# Residue replacements in a nanobody interface with a RelE/ParE family toxin

## Starting design and its placement

The target was a type II toxin-antitoxin system toxin of the RelE/ParE family from *Weissella confusa*; the sequence used may be one domain of it. The binder was a nanobody, a single antibody domain that reaches its target mainly through three loops, CDR1 to CDR3. All structures and binding outcomes reported here were computed; none was measured.

Target sequence: MPGEYEVNITNAFQNDLDEIHEYLSSNFSEEVTQRVMARLIADIERLETSPRLGIPLRNFHPELNTNAMRIVSEKHIIIYEIDEHCFVIDLLRLIRGERNYIQELFSK

Starting nanobody sequence: QVQLQESGGGLVQAGGSLRLSCAASGNTFSRYTMGWYRQAPGKEREFVAAIRRNGRPSYADSVKGRFTISRDNAKNTVYLQMNSLKPEDTAVYYCASRPDDYWGQGTQVTVSS

Modelled complex:
């Protein structure tokens, strides 16, 4: 029952993750960096058992034609999409919470 | 970039079988969920089958028990074995990847009665 979904990482999400890792490594200790990264990964892993943990983006932006969802983890916004045909979760973007993430989604 | 190329389509009589192949370029194939979709003229594209990185398949109800999806990561190839074909299975079949949304050009499957 739990863990029926498989999490996939898009190229865009991997790039976002690398950027955040670089930011943390450059500005904080290795211990702080590892702790923040571990929390992000743990929240992502919760999606394998609780795929609807997030809120649909259309709740915030009803004009968008999207099935994407969002959750907040460690002051970051994780944008993902559930595919119930394939039983997968695609991680789409990882965005710092102070940014206008709508612009980042569409600038892709 | 990933390029996907389908093959194996053709004309077959109802009750017959076909095996579709989808070859992927690049070295990241094993990281993707691979799927087959189909589109008949005048209809929307619909899900047929998918196979996740861990090898678990999923199927649309209309093909369950008749179609089998498989993958060979060493050859960067996904297969769709289609048995007990019906005229309703006539469509262009597309291979696609997830999460990075690459699509093949499609291969025609025509099932005559």
């Amino acid at each position: 029952m739990p863990g029926e979904y498989e999490v996939n990482i898009t190229n865009a999400f991997q790039n976002d993750l690398d950027e955040i890792h670089e930011y943390l490594s450059s500005n904080f200790s290795e211990e702080v960096t590892q702790r923040v990264m571990a929390r992000l990964i743990a929240d992502i892993e919760r999606l394998e058992t609780s795929p609807r943990l997030g809120i649909p983006l259309r709740n915030f932006h009803p004009e968008l034609n999207t099935n994407a969802m969002r959750i907040v983890s460690e002051k970051h916004i994780i944008i993902y999409e559930i595919d119930e045909h394939c039983f997968v979760i695609d991680l789409l973007r990882l965005i710092r919470g102070e940014r206008n993430y709508i612009q980042e989604l569409f600038s892709k | 970039q990933v390029q996907l190329q389908e093959s194996g389509g053709g004309l077959v009589q109802a009750g017959g079988s076909l095996r579709l192949s989808c070859a992927a370029s690049g070295n990241t194939f094993s990281r993707y969920t691979m799927g087959w979709y189909r589109q008949a003229p005048g209809k929307e594209r619909e899900f047929v089958a998918a196979i996740r990185r861990n090898g678990r398949p999923s199927y649309a109800d209309s093909v369950k028990g008749r179609f089998t999806i498989s993958r060979d990561n060493a050859k960067n190839t996904v297969y769709l074995q289609m048995n007990s074909l019906k005229p309703e299975d006539t469509a262009v079949y597309y291979c696609a990847s997830r999460p990075d949304d690459y699509w093949g050009q499609g291969t025609q499957v025509t099932v005559s009665s």

Residues were numbered sequentially along each chain. In the starting model, the nanobody lay across two target strands, one containing Glu6 to Ile9 and the other Phe87 to Asp90. CDR2 did much of the work: Arg52 and Arg53 reached the target's Glu6, and Ser58 hydrogen-bonded to the backbone of His85. In CDR3, Arg98 formed salt bridges with Asp83 and Asp90, Pro99 packed against Asn8, Thr10 and Asp90, and Asp100 bonded to Asn11. Thr33 in CDR1 and the framework residue Phe47 covered Cys86, Val88 and His85. This design served as the first reference.

## CDR2 over Cys86 and Phe87

The first design carried Ala50Gly in CDR2, where Ala50 packed against the target's Cys86. As a result of this replacement, predicted affinity toward the target was gained, and the design became the reference. Gly50 kept only slight contact with Cys86, while the binder's Phe47 and Arg52 now packed there; Arg52 and Ser58 gave up packing on Phe87. The smaller residue may have made room for these neighbors.

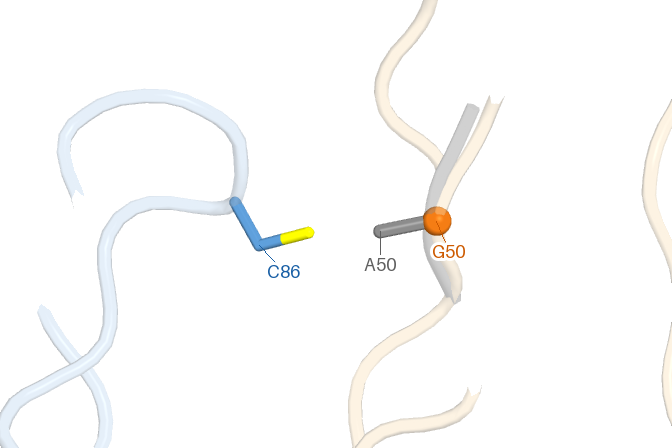
Close-up of Ala50Gly beside the target's Cys86, with the old side chain in gray, the new one in orange and the target residue in blue. Here and below, any dashes link polar atoms that lie close in one sampled model; only those that persist from model to model count as bonds in the text.

The next design carried Ser58Lys. Ser58, also in CDR2, hydrogen-bonded through its side chain to the backbone of His85 and packed on Cys86. Consequence of the replacement: strongly weakened binding, as predicted, so the reference stayed. The model found no reliable placement for Lys58. A long, charged side chain was probably a poor substitute for a small one here.

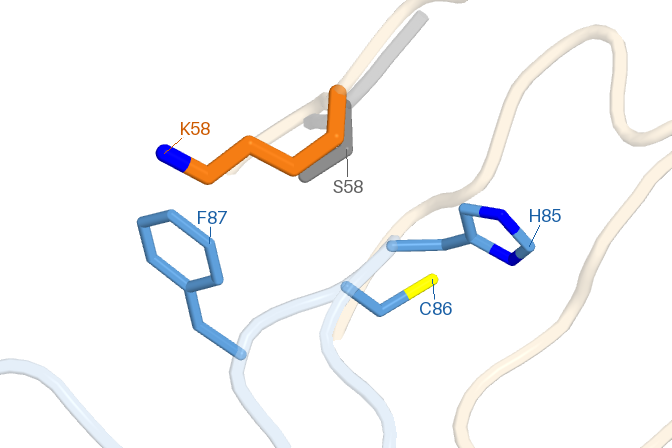
Close-up of Ser58Lys with the target's His85, Cys86 and Phe87.

Arg56Lys changed a CDR2 residue that made only light contact with the target's Glu4 and Phe87. If tested, this design was predicted to come out about level with the reference, which was retained. Lys56 held no lasting contact. The positive charge was kept and there was little contact to lose, which may explain the small effect.

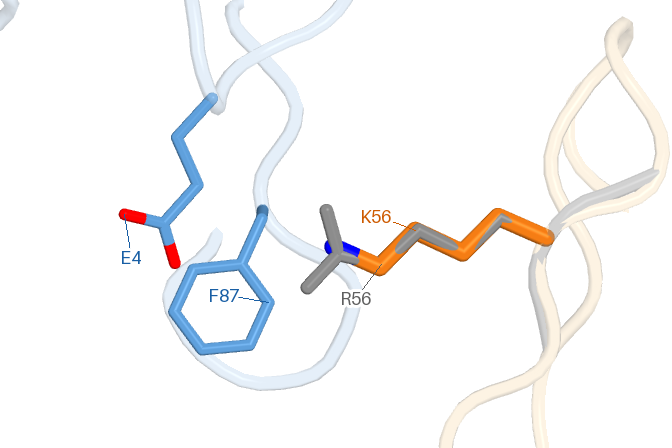
Close-up of Arg56Lys with the target's Glu4 and Phe87.

## CDR1 edge and the CDR3 proline

Tyr32Ile was made in CDR1, where Tyr32 brushed the target's Asn11. The predicted binding verdict was highly unfavorable, and the replacement was not carried forward. Ile32 made no stable contact, but so slight a change at the interface does not explain so large a loss.

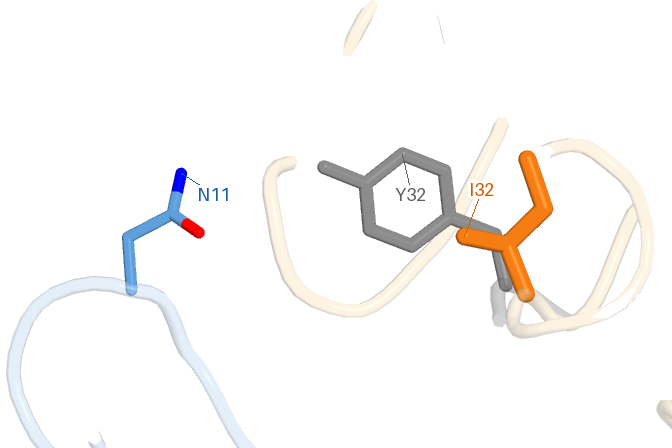
Close-up of Tyr32Ile with the target's Asn11.

Pro99Leu addressed the CDR3 residue that, in the reference, packed on the target's Asn8, Ile9, Thr10 and Asp90. As a result of this replacement, much predicted affinity was lost, and the reference was unchanged. Leu99 could not be placed with confidence. Its larger side chain may not have fitted the space that proline filled.

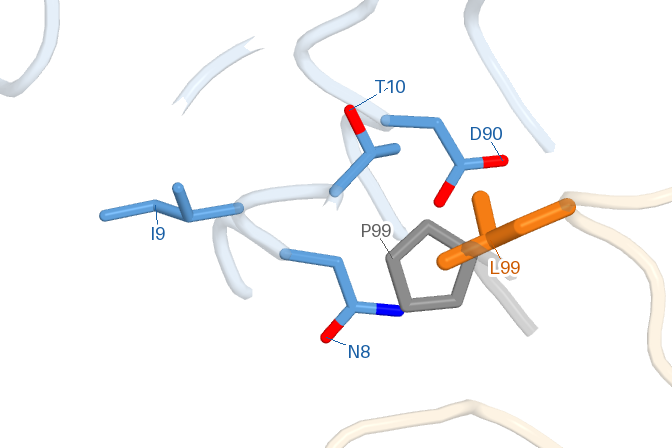
Close-up of Pro99Leu with the target's Asn8, Ile9, Thr10 and Asp90.

Pro99Trp placed a large aromatic ring at the same position, against the same four target residues. Consequence: strongly weakened binding, again by prediction, and the reference stayed. The position of Trp99 was also unresolved, consistent with a site that has little room for bulk.

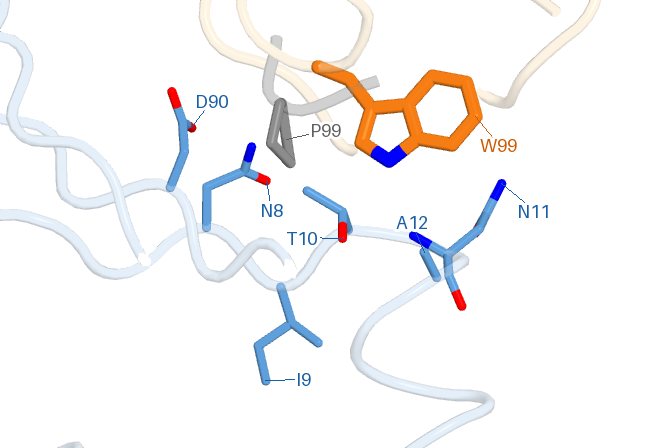
Close-up of Pro99Trp with the target's Asn8, Ile9, Thr10, Asn11, Ala12 and Asp90.

## CDR2 along His85 and Glu6

Ser58Ala returned to the serine that bonded to the backbone of His85 and packed on Cys86. If tested, it was predicted to come out about level with the reference, and it was not adopted. Ala58 lost the hydrogen bond but still packed on Cys86. Keeping a small side chain against Cys86 may have offset the lost bond.

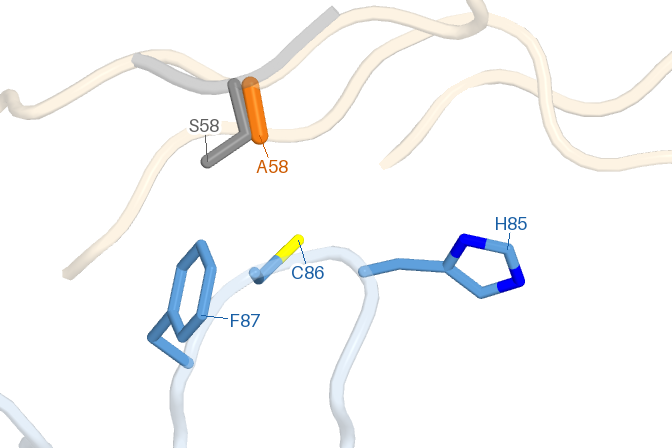
Close-up of Ser58Ala with the target's His85, Cys86 and Phe87.

The following design combined Tyr32Gly in CDR1 with Asn54Asp in CDR2. Tyr32 lightly touched Asn11, and Asn54 hydrogen-bonded through its backbone to the target's Glu6. The predicted verdict on the pair was favorable, and both replacements entered the reference. Gly32 lightly touched Asn8 instead. Asp54 kept the backbone bond, although its negative charge sat close to that of Glu6. Arg53 lost its salt bridge with Glu6, and Asp100 lost one hydrogen bond to Asn11. These contacts do not explain the gain, and the two effects cannot be separated.

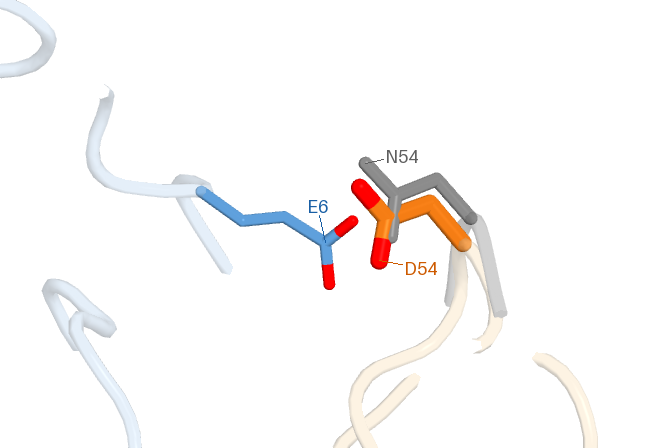
Close-up of Asn54Asp with the target's Glu6.

Arg52Tyr replaced a CDR2 arginine whose side chain hydrogen-bonded to the backbone of Glu4 and Phe87 and packed on Glu6, Cys86 and Val88. As a result, much predicted affinity was lost, and the reference held. No dependable placement emerged for Tyr52. Tyrosine lacks arginine's positive charge, a likely disadvantage beside Glu6.

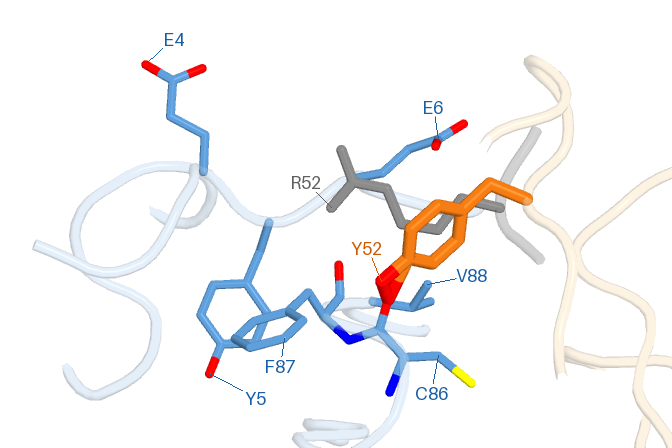
Close-up of Arg52Tyr with the target's Glu4, Tyr5, Glu6, Cys86, Phe87 and Val88.

## Asn8 between the loops

Thr33Leu in CDR1 was combined with Arg53Ser in CDR2. Thr33 hydrogen-bonded to the target's Asn8 and packed on Cys86. Arg53 packed on Glu6 and hydrogen-bonded to Glu6, Asn8 and the backbone of Val7. Consequence of the pair: weakened binding, by prediction, and neither replacement was kept. Leu33 packed on Cys86 and Val88, and Ser53 bonded only to Glu6. Arg52 gained a salt bridge with Glu6, while Asp54 lost its backbone bond. The loss of both polar links to Asn8 may have contributed, but the pair was not separated.

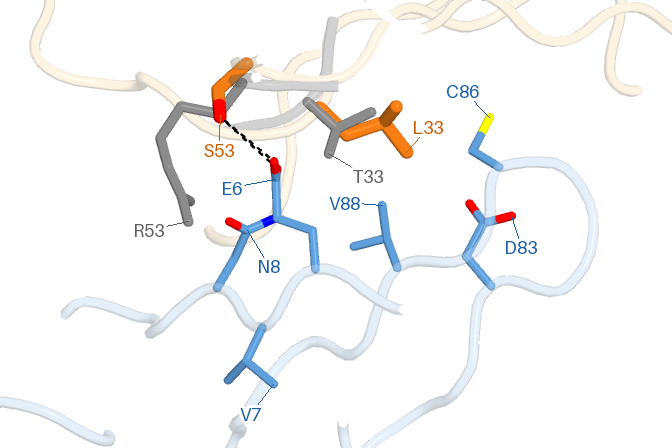
Close-up of Thr33Leu and Arg53Ser with the target's Glu6, Val7, Asn8, Asp83, Cys86 and Val88.

Pro99Gly was paired with Tyr102Phe, both in CDR3. Pro99 packed on Asn8, Ile9, Thr10 and Asp90; Tyr102 only grazed Asn11. If tested, the pair was predicted to come out far behind the reference, which remained in place. Gly99 made only light contacts with Thr10, Asp90, Leu92 and Lys108, and Phe102 made none that lasted. The backbone of Arg98 gained a bond to Asn8, but Thr33 and Arg53 lost theirs, and Arg53 also lost its bond to Val7. Glycine has no side chain to replace proline's packing, a plausible part of the loss, though the pair leaves the cause open.

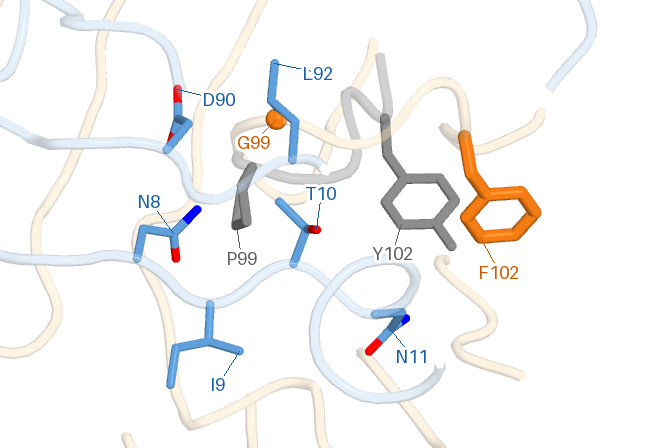
Close-up of Pro99Gly and Tyr102Phe with the target's Asn8, Ile9, Thr10, Asn11, Asp90 and Leu92.

Ser58Tyr and Pro99Tyr were then made together, at the serine bonded to His85 and the proline packed on Asn8, Ile9, Thr10 and Asp90. The predicted verdict was highly unfavorable, and neither was carried forward. Neither tyrosine could be placed reliably. Both were much larger than the residues they replaced, which may have disturbed the fit; their shares are unknown.

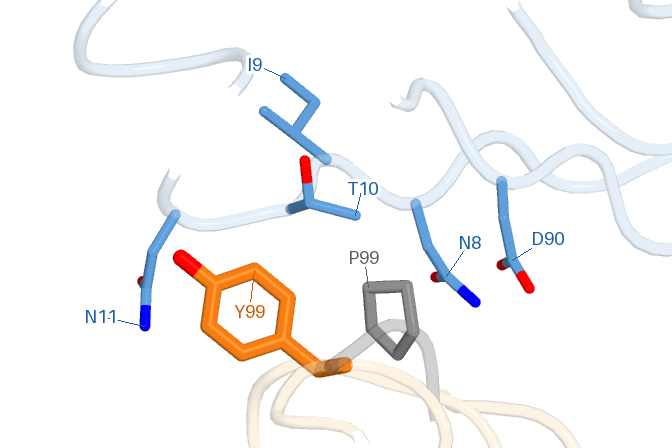
Close-up of Pro99Tyr, the variant laid onto the earlier design's pose, with the target's Asn8, Ile9, Thr10, Asn11 and Asp90.

## Charged positions in CDR2 and CDR3

Asp54His was combined with Arg98His. Asp54 hydrogen-bonded through its backbone to Glu6, and Arg98 formed salt bridges with the target's Asp83 and Asp90. As a result of the pair, much predicted affinity was lost, and the reference stayed. Neither histidine had a trustworthy position. Histidine is often uncharged and may have been a weak partner for two aspartates, but the effects were not isolated.

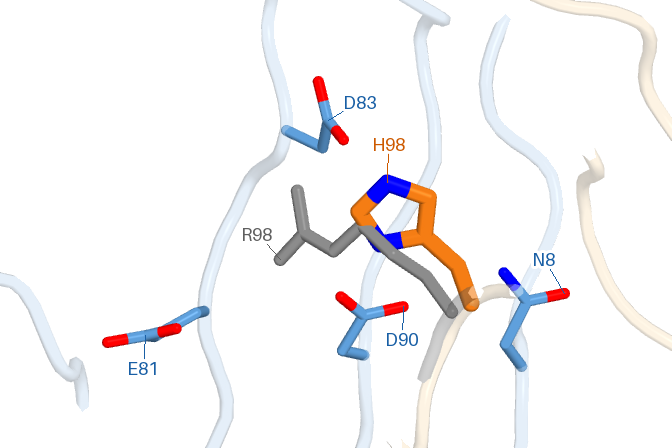
Close-up of Arg98His with the target's Asn8, Glu81, Asp83 and Asp90.

Arg52Glu reversed the charge of the arginine that held the backbone of Glu4 and Phe87 and packed on Glu6, Cys86 and Val88. Consequence: strongly weakened binding, as predicted, with no change to the reference. Glu52 had no clear placement. Repulsion between its negative charge and Glu6 is a likely reason.

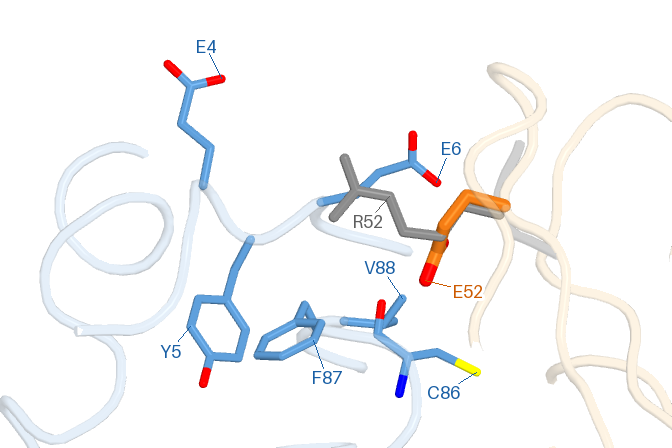
Close-up of Arg52Glu, the variant laid onto the earlier design's pose, with the target's Glu4, Tyr5, Glu6, Cys86, Phe87 and Val88.

Gly32Gln was paired with Arg98Lys. Gly32 lightly touched Asn8, while Arg98 held Asp83 and Asp90. If tested, this pair was predicted to come out behind the reference, and it was set aside. Gln32 made no lasting contact, and Lys98 only skimmed Asn8 and Asp90. Arg53 gained a salt bridge with Glu6, but Asp100 no longer packed on Asn11. The lost salt bridges may have mattered, even with a positive charge retained; the contribution of Gln32 is unknown.

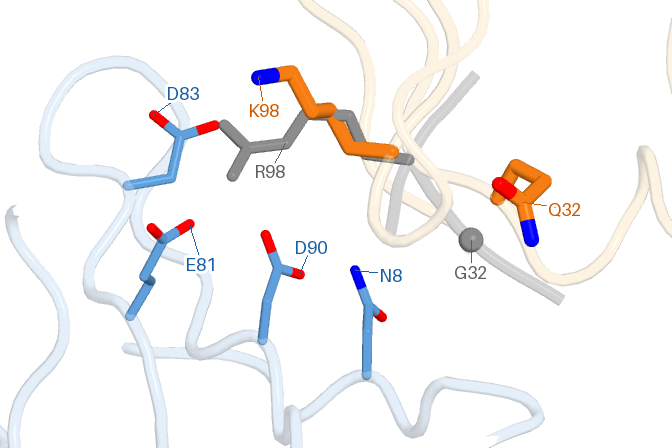
Close-up of Arg98Lys and Gly32Gln with the target's Asn8, Glu81, Asp83 and Asp90.

## CDR2 and CDR3 near Phe87 and Asn11

Ser58Gly was combined with Tyr102Arg. Ser58 bonded to the backbone of His85 and packed on Cys86; Tyr102 lightly met Asn11. The predicted verdict was highly unfavorable, and both were dropped. Gly58 barely met His85, and Arg102 found no stable partner. Arg52 and Arg53 gained salt bridges with Glu6, but Asp100 lost its packing on Thr10 and Asn11. Glycine's missing side chain may have cost the contact with Cys86, although Arg102 could also be responsible.

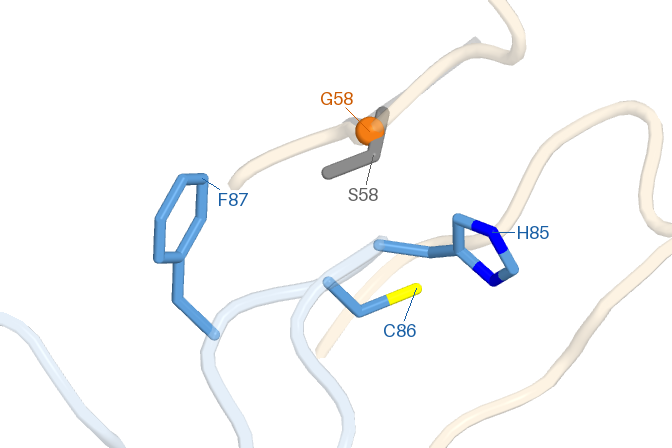
Close-up of Ser58Gly with the target's His85, Cys86 and Phe87.

Arg56Tyr changed the CDR2 arginine, which in the current reference packed on Phe87. As a result of this replacement, predicted affinity was gained, and the design became the reference. Tyr56 packed on Met1, Pro2 and Phe87, and its side chain hydrogen-bonded to the backbone of Met1. Arg52 also packed on Pro2. An aromatic ring probably suited this largely nonpolar patch.

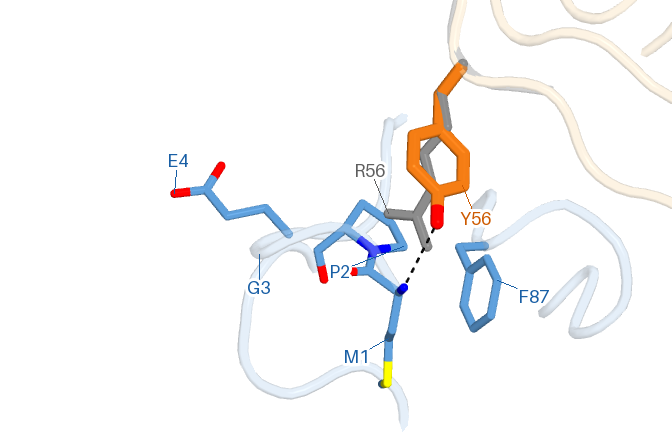
Close-up of Arg56Tyr with the target's Met1, Pro2, Gly3, Glu4 and Phe87.

Asp100Leu was made in CDR3, where Asp100 packed on Thr10 and Asn11 and its side chain hydrogen-bonded to the backbone of Asn11. Consequence: strongly weakened binding, by prediction, and the reference stayed. Leu100 had no steady contact, and Pro99 no longer packed on Asn8, despite new salt bridges from Arg52 and Arg53 to Glu6. A leucine side chain cannot form the lost hydrogen bond, a probable cause.

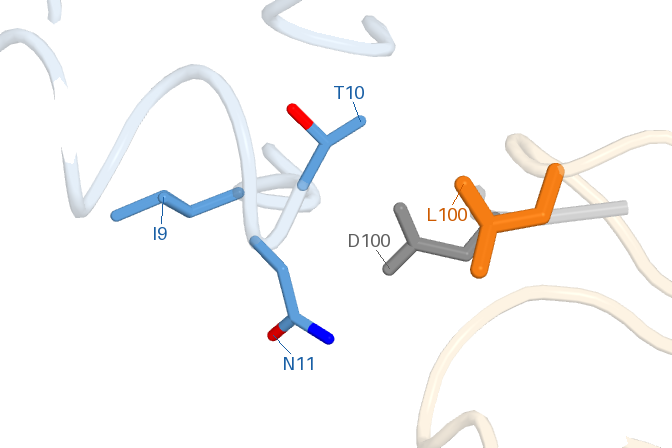
Close-up of Asp100Leu with the target's Ile9, Thr10 and Asn11.

## Start of CDR1

Thr28Ile changed a residue with no stable target contact. If tested, it was predicted to come out about level with the reference, and it was not carried forward. Ile28 also stayed clear of the target. Elsewhere, Arg31 gained a bond to the backbone of Ile9 and Arg53 a salt bridge with Glu6, while Arg98 lost its salt bridge with Asp83. The lack of direct contact fits the small effect.

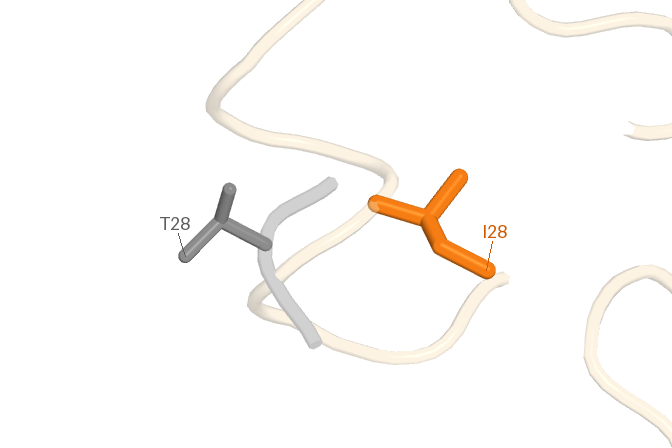
Close-up of Thr28Ile, with no target residue close enough to be drawn.

## Resulting design

The best design was therefore the one that combined Ala50Gly, Tyr32Gly, Asn54Asp and Arg56Tyr. It was predicted to bind far better than the starting design, with a confidently modeled interface.

Best nanobody sequence: QVQLQESGGGLVQAGGSLRLSCAASGNTFSRGTMGWYRQAPGKEREFVAGIRRDGYPSYADSVKGRFTISRDNAKNTVYLQMNSLKPEDTAVYYCASRPDDYWGQGTQVTVSS

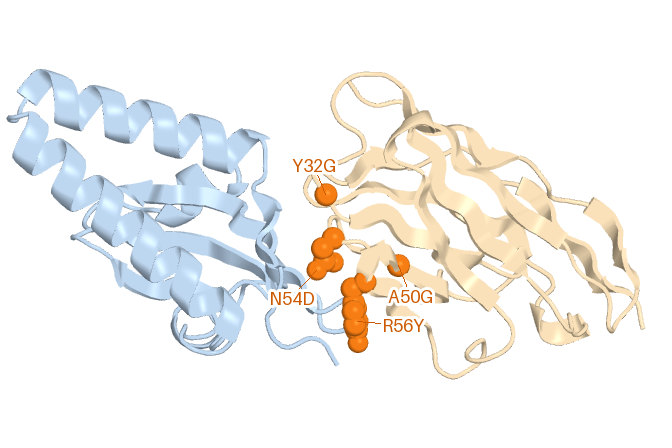
The whole final complex, with the target in pale blue, the binder in pale orange and the side chains that differ from the start as orange spheres.

## What this target favors in a binder

The predictions favored a positively charged arginine at position 52, beside Glu6; neither tyrosine nor glutamate replaced it. They also favored arginine at position 98, facing Asp83 and Asp90, although both replacements there were tested in pairs. Asp100 appeared important for its polar link to Asn11.

Small residues suited the center. Glycine was preferred to alanine at position 50. Position 58 accepted serine or alanine but not lysine; tyrosine and glycine also did poorly there, each alongside another replacement. Pro99 was best left alone: leucine and tryptophan were strongly disfavored, as were tyrosine and glycine in pairs. At position 56, tyrosine was favored over arginine for covering Met1, Pro2 and Phe87, while lysine had offered no gain over arginine.

Some lessons remain uncertain. Thr33 and Arg53 both reached Asn8, but were replaced only together. Gly32 and Asp54 improved the prediction as a pair, for reasons the contacts do not show. The predictions advise against bulk at positions 58 and 99, negative charge at position 52, and the loss of polar contact with Asn11.